The target is a CYTH domain-containing protein from Bacteria candidate phyla.

Target sequence: MREIEIKAKVSDMSSLLSAIERAGITLSEPIKQHDVVYGQPGAADNAPGSTWLRIRTENDARVIFTLKQQHSGGLDSKEHETEVSDAAELAAIIATLGFTLYSDLTKTRRKAHYGGIEICVDVVDGLGSFIEAEKLAEDDADGTTIAADLWQELIKLGVDKADEVFDGYDVLMNRKLAEEQQVSTED

Starting binder: DKRQLILALGIQATEAQLAEARASGAPPYQVRIIERFLRKLQEAYEENQRRIARERRTGGSSS

All structures and binding outcomes here were computed, and none was measured.

## Round 1: I6F, Q17I

I6F with Q17I moved predicted binding downward from the starting design. The binder's I6 had rested against target helix residues E89, A92 and I93, while Q17 hydrogen-bonded to the target's F99 backbone. The variant docked differently, with F6 on target P41 and I17 on target L101 and D104. Added bulk or the lost hydrogen bond could have displaced it.

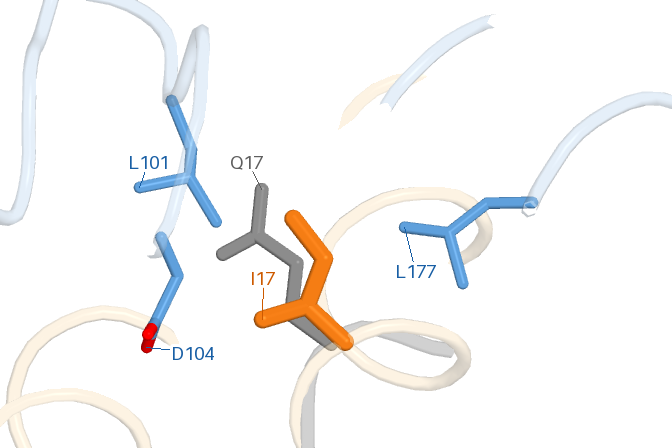
Q17I near target L101, D104 and L177, with the old binder overlaid on the new pose (old side chain gray, new orange, target residues blue). The close-ups each come from a single predicted structure, whose polar contacts are dashed; the description keeps to bonds found in a majority of the models.

## Round 2: I33W, L41F

I33W with L41F was flagged as probably looser than the current lead, still the starting design. In the binder's second helix, I33 had met target L101 and L41 had met target A92. The variant could not be placed reliably, perhaps because aromatic rings crowded these aliphatic contacts.

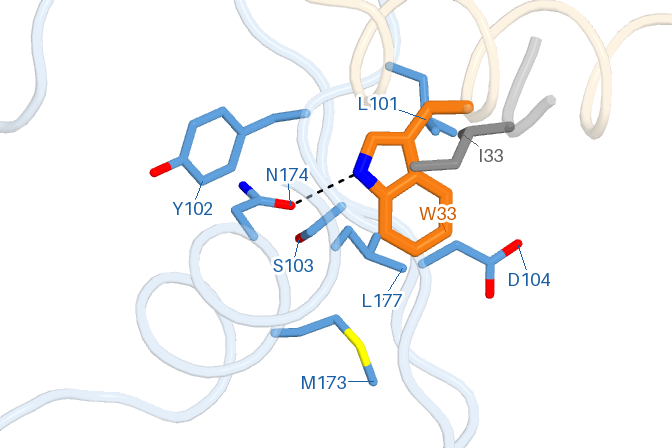
I33W beside target residues L101 to D104.

## Round 3: I6Y, L7W

With I6Y and L7W, binding was expected to fall steeply. These first-helix residues had together covered target A88, E89, A92 and I93. No dependable docking emerged, so I can only infer that two large rings fitted poorly against that helix.

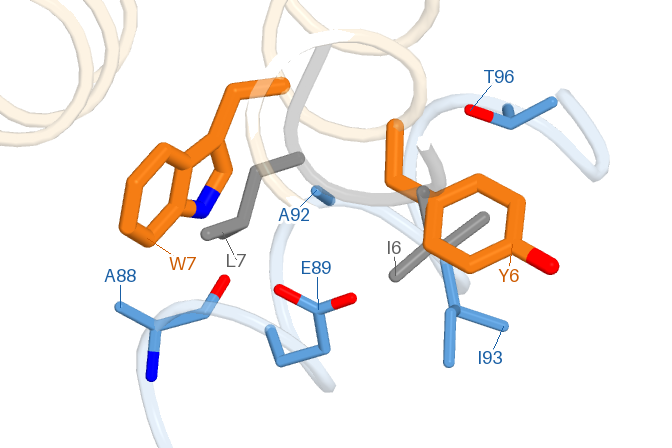
I6Y and L7W near target A88, E89, A92 and I93.

## Round 4: P28G, R36Y

For P28G with R36Y, the predicted direction of binding was sharply downward. The binder's P28 had leaned on target Q181, and R36 had formed a salt bridge with target D104. The variant's placement was uncertain. Glycine may have loosened the second helix, and tyrosine offered no positive charge.

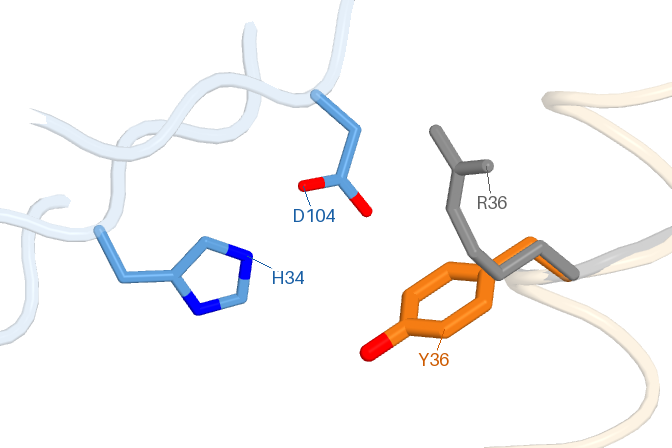
R36Y near target H34 and D104, with the variant overlaid on the earlier pose.

## Round 5: I6W, L9K

I6W with L9K came out as probably much looser than the current lead. The binder's I6 had sat against the target helix, whereas L9 only grazed target T96. The new contacts could not be trusted, but another aromatic at position 6 again suggested limited room.

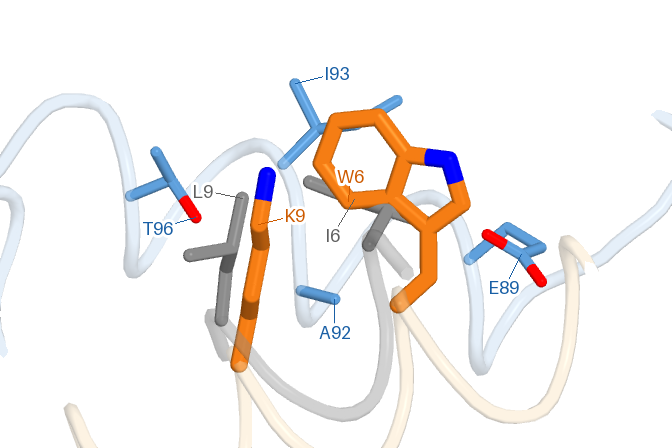
I6W and L9K near target E89, A92, I93 and T96.

## Round 6: R3K, K40R

Once R3K and K40R were in, binding was expected to increase, and both edits were carried forward. On the binder, K3 kept the salt bridge to target D86 and still touched target E89, though without pairing with its charge. K40 had scarcely reached target H34 and D104, but R40 hydrogen-bonded to the former and salt-bridged the latter. Arginine's longer reach plausibly helped, although neither edit was tested alone.

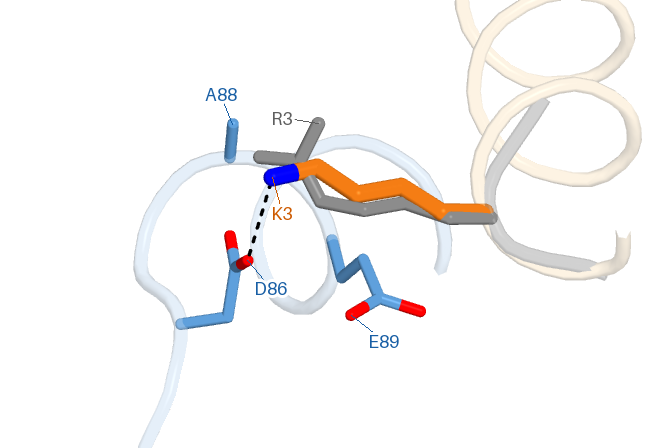
R3K beside target D86, A88 and E89.

## Round 7: E46A, S62P

E46A with S62P sent predicted binding downward from the new lead. Neither binder position, 46 in the second helix or 62 in a loop, held a steady target contact before or after. The contacts do not explain this result.

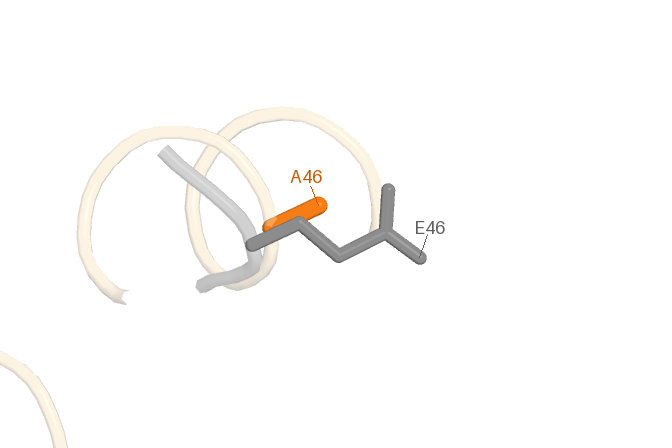
E46A, with no target residue near enough to draw.

## Round 8: P28E, Y29I

P28E with Y29I was flagged as probably far looser. The binder's P28 and Y29 had lain against target helix residues N174, L177 and Q181, and the variant found no convincing placement. Losing proline's rigid ring, as in round 4, may have contributed.

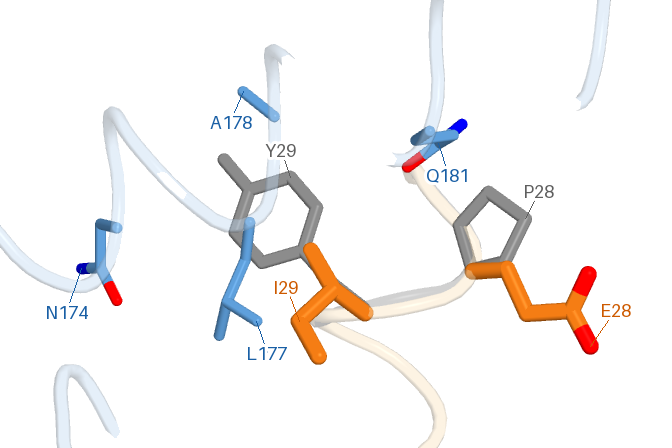
P28E and Y29I near target N174, L177 and Q181, with the variant overlaid on the earlier pose.

## Round 9: Y29T, R40S

With Y29T and R40S, binding was expected to decrease. The binder's T29 kept target L177 but lost N174, and S40 gave up arginine's bonds to target H34 and D104. Serine was presumably too short to reach them. New contacts from binder F37 and L41 to target A95 and A91 did not compensate.

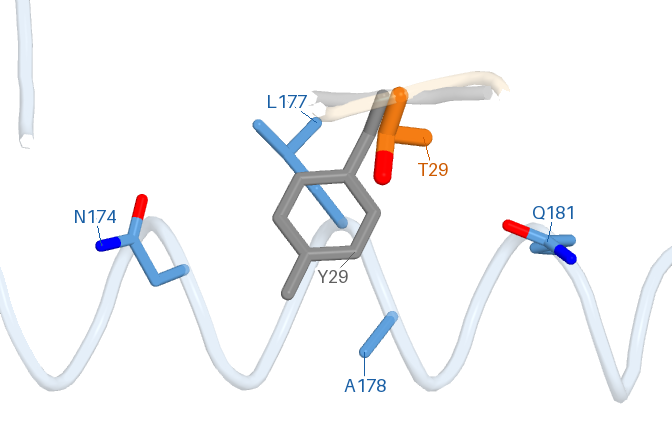
Y29T near target N174, L177, A178 and Q181.

## Round 10: F37A, S62P

F37A with S62P moved predicted binding sharply upward, and both edits joined the current lead. The binder's F37 had touched target Y38, A91 and L101; A37 kept only L101, and P62 made no steady contact. Elsewhere, binder Y29 and Q30 gained hydrogen bonds to the target backbone at D104 and L101, and I33 reached target Y102. In exchange, binder I6 left target E89, and R36 and R40 lost hydrogen bonds to the target's D104 backbone and H34, respectively.

Removing the ring probably let the second helix settle against the target strand. S62P had also appeared in round 7's predicted decline, which hints at F37A without isolating it.

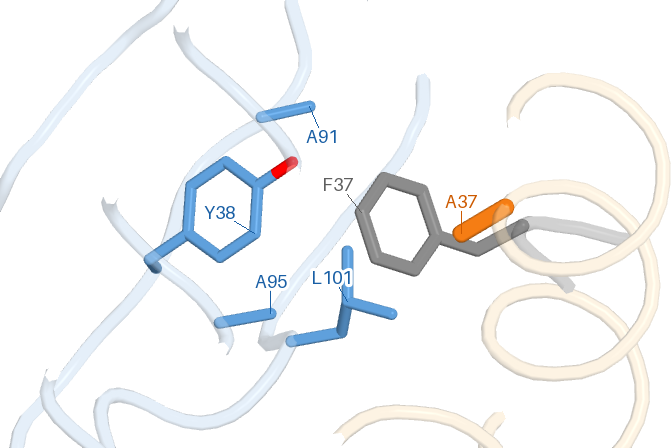
F37A among target Y38, A91, A95 and L101.

## Round 11: Y29S, A44R

Y29S with A44R looked likely to bind far more loosely than the new lead. Besides its backbone hydrogen bond, binder Y29 had lain against target M173, N174 and L177, while A44 just brushed target A88. With no reliable model of the complex, the contacts cannot say which edit mattered.

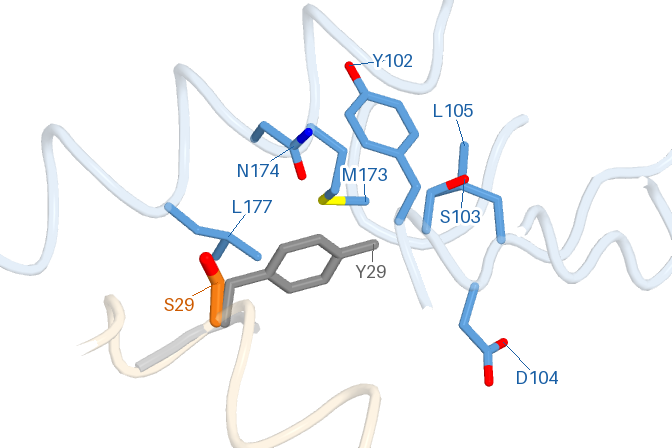
Y29S near target D104, M173, N174 and L177, with the variant overlaid on the earlier pose.

## Round 12: P28I, A44R

With P28I and A44R, binding was expected to drop a long way. The binder's R44 gained a salt bridge to target D86 and rested on A88, but I28 hardly reached target Q181, and I6 lost target A92 and I93. The new charge pair apparently could not offset poorer packing elsewhere.

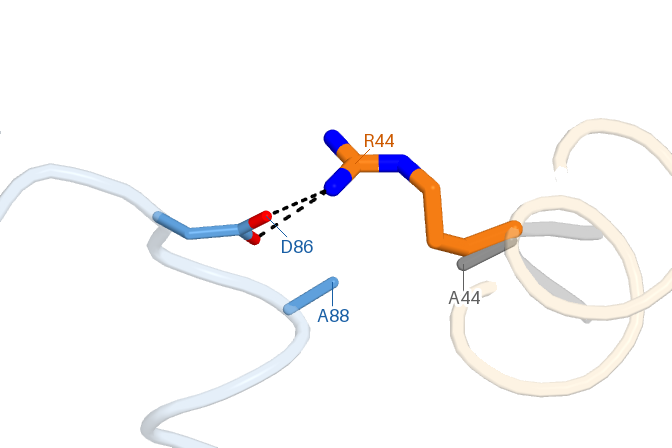
A44R beside target D86 and A88.

## Round 13: I33E, R36K

For I33E with R36K, predicted binding went steeply downward. The binder's I33 had spanned target L101 to D104, but E33 kept only L101, and K36 lacked the salt bridge to target D104. Binder Y29 shifted toward target A178 and Q181, and both it and Q30 lost their hydrogen bonds to the strand. A carboxylate probably suited neither the target's leucine nor its nearby aspartate.

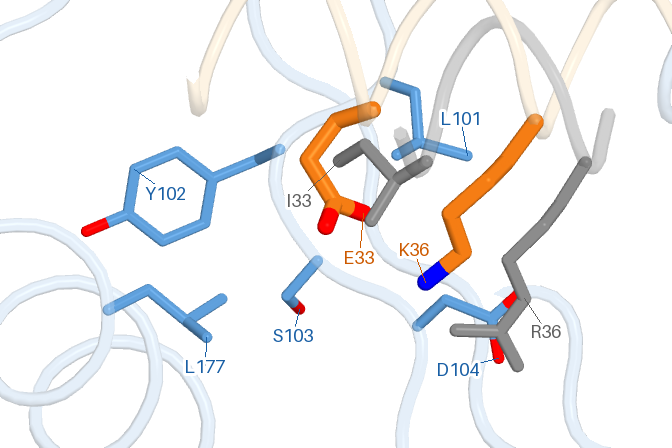
I33E and R36K along target L101 to D104.

## Round 14: L7F, A13G

L7F with A13G was flagged as probably looser. The binder's F7 added target E89 to the existing A88 contact, while G13 lost target A95. Binder G10 gained a backbone hydrogen bond to target T96, and L41 reached target A91. Losing alanine's methyl group and helix preference may have outweighed these gains.

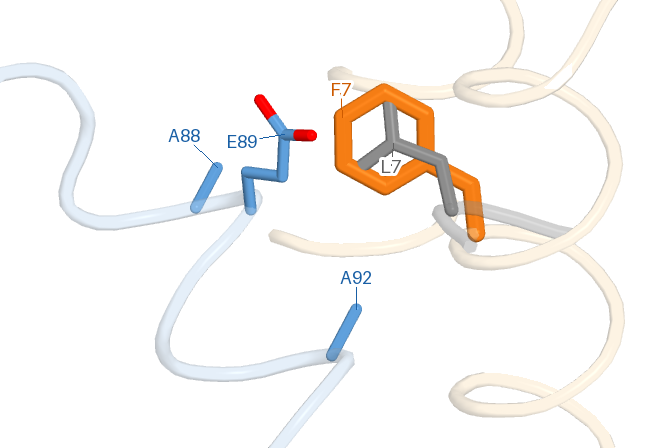
L7F near target A88, E89 and A92.

## Round 15: R32Q, I33K

Once R32Q and I33K were made, binding was expected to decrease greatly. Binder position 32 traded a glancing touch on target L177 for a hydrogen bond to Q181. K33 kept target L101 and hydrogen-bonded to the target's N174 and Y102 backbone. Yet binder Y29 and Q30 again let go of the strand. With either charge at 33 accompanying the same shift, isoleucine's nonpolar fit seemed important.

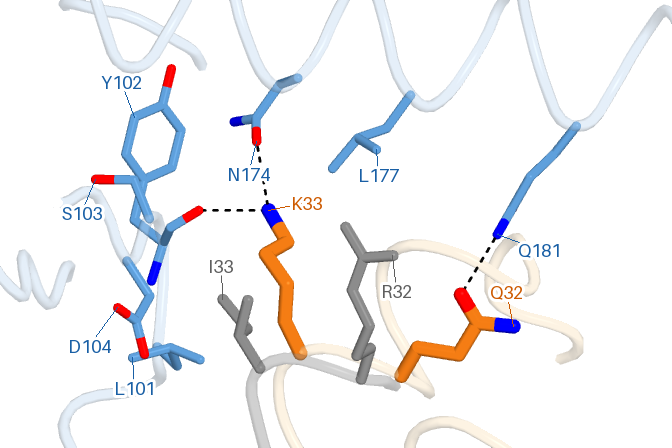
R32Q and I33K near target L101, Y102, N174 and Q181.

## Round 16: Q17N, Y29W

Q17N with Y29W left predicted binding about level, and the current lead stayed. The binder's N17 hydrogen-bonded to the target backbone at L101 instead of F99, still touching T100. W29 held target N174 and L177 but lost M173 and the D104 hydrogen bond, and I33 lost target Y102. Keeping an amide and an aromatic may have sufficed.

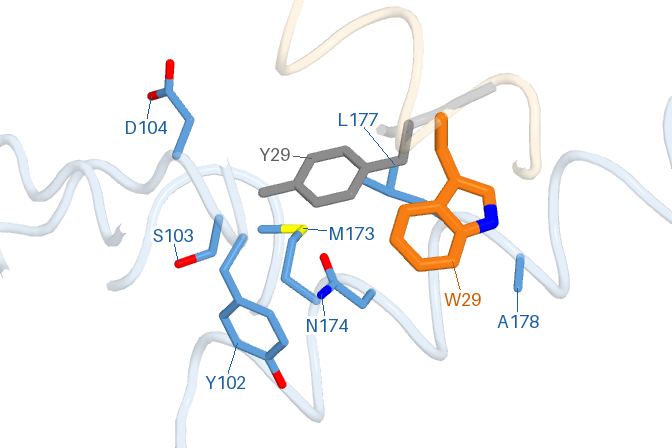
Y29W near target D104, M173, N174 and L177.

## Round 17: Y29N, R36N

Y29N with R36N was probably indistinguishable from the current lead in modelled binding, and was not kept. The binder's N29 retained only target L177, N36 lost the salt bridge to target D104, and I33 slipped from target Y102. The contacts do not explain this tolerance, but neither Y29 nor R36 appeared essential.

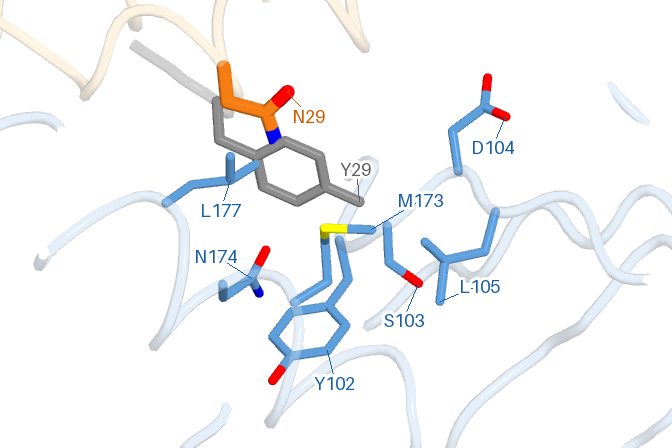
Y29N near target D104, M173, N174 and L177.

## The final design

The best design came from round 10. It carried R3K, K40R, F37A and S62P, had a confidently modelled interface, and was predicted to bind far better than the start.

Final binder: DKKQLILALGIQATEAQLAEARASGAPPYQVRIIERALRRLQEAYEENQRRIARERRTGGSPS

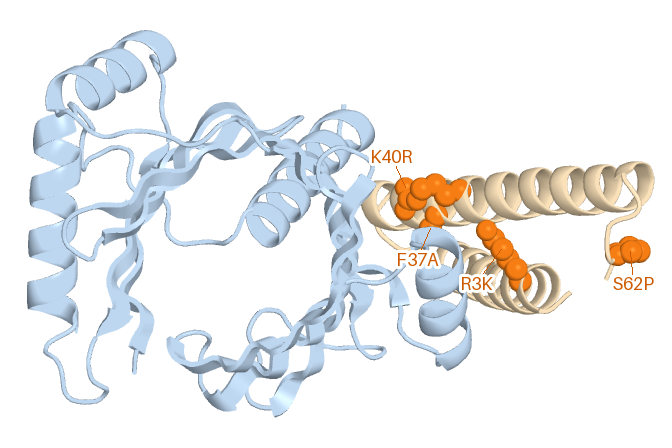
The final complex, with the target pale blue, the binder pale orange and side chains that differ from the start as orange spheres.

## What this target wants

On the binder's first helix, the predictions favor aliphatic I6, L7 and A13 against the target helix from A88 to A95. Flanking them are a positive charge at 3 for target D86 and an amide at 17 for the target backbone.

On the second helix, they favor nonpolar I33 and small A37 against target L101, with Q30 bonding to its backbone. They also favor P28 beside target Q181, R40 reaching target D104, and L41 on target A92. Binder positions 29 and 36 contribute contacts but tolerate some replacements.

Because edits came in pairs, the cautions are inferences. The predictions disfavor aromatics at binder position 6, charge or bulk at 33, a large ring at 37, glycine at 13, arginine at 44, and replacing P28 or trimming R40 to serine. Overall, they favor a close fit along the target's L101 to D104 strand over extra polar contacts elsewhere.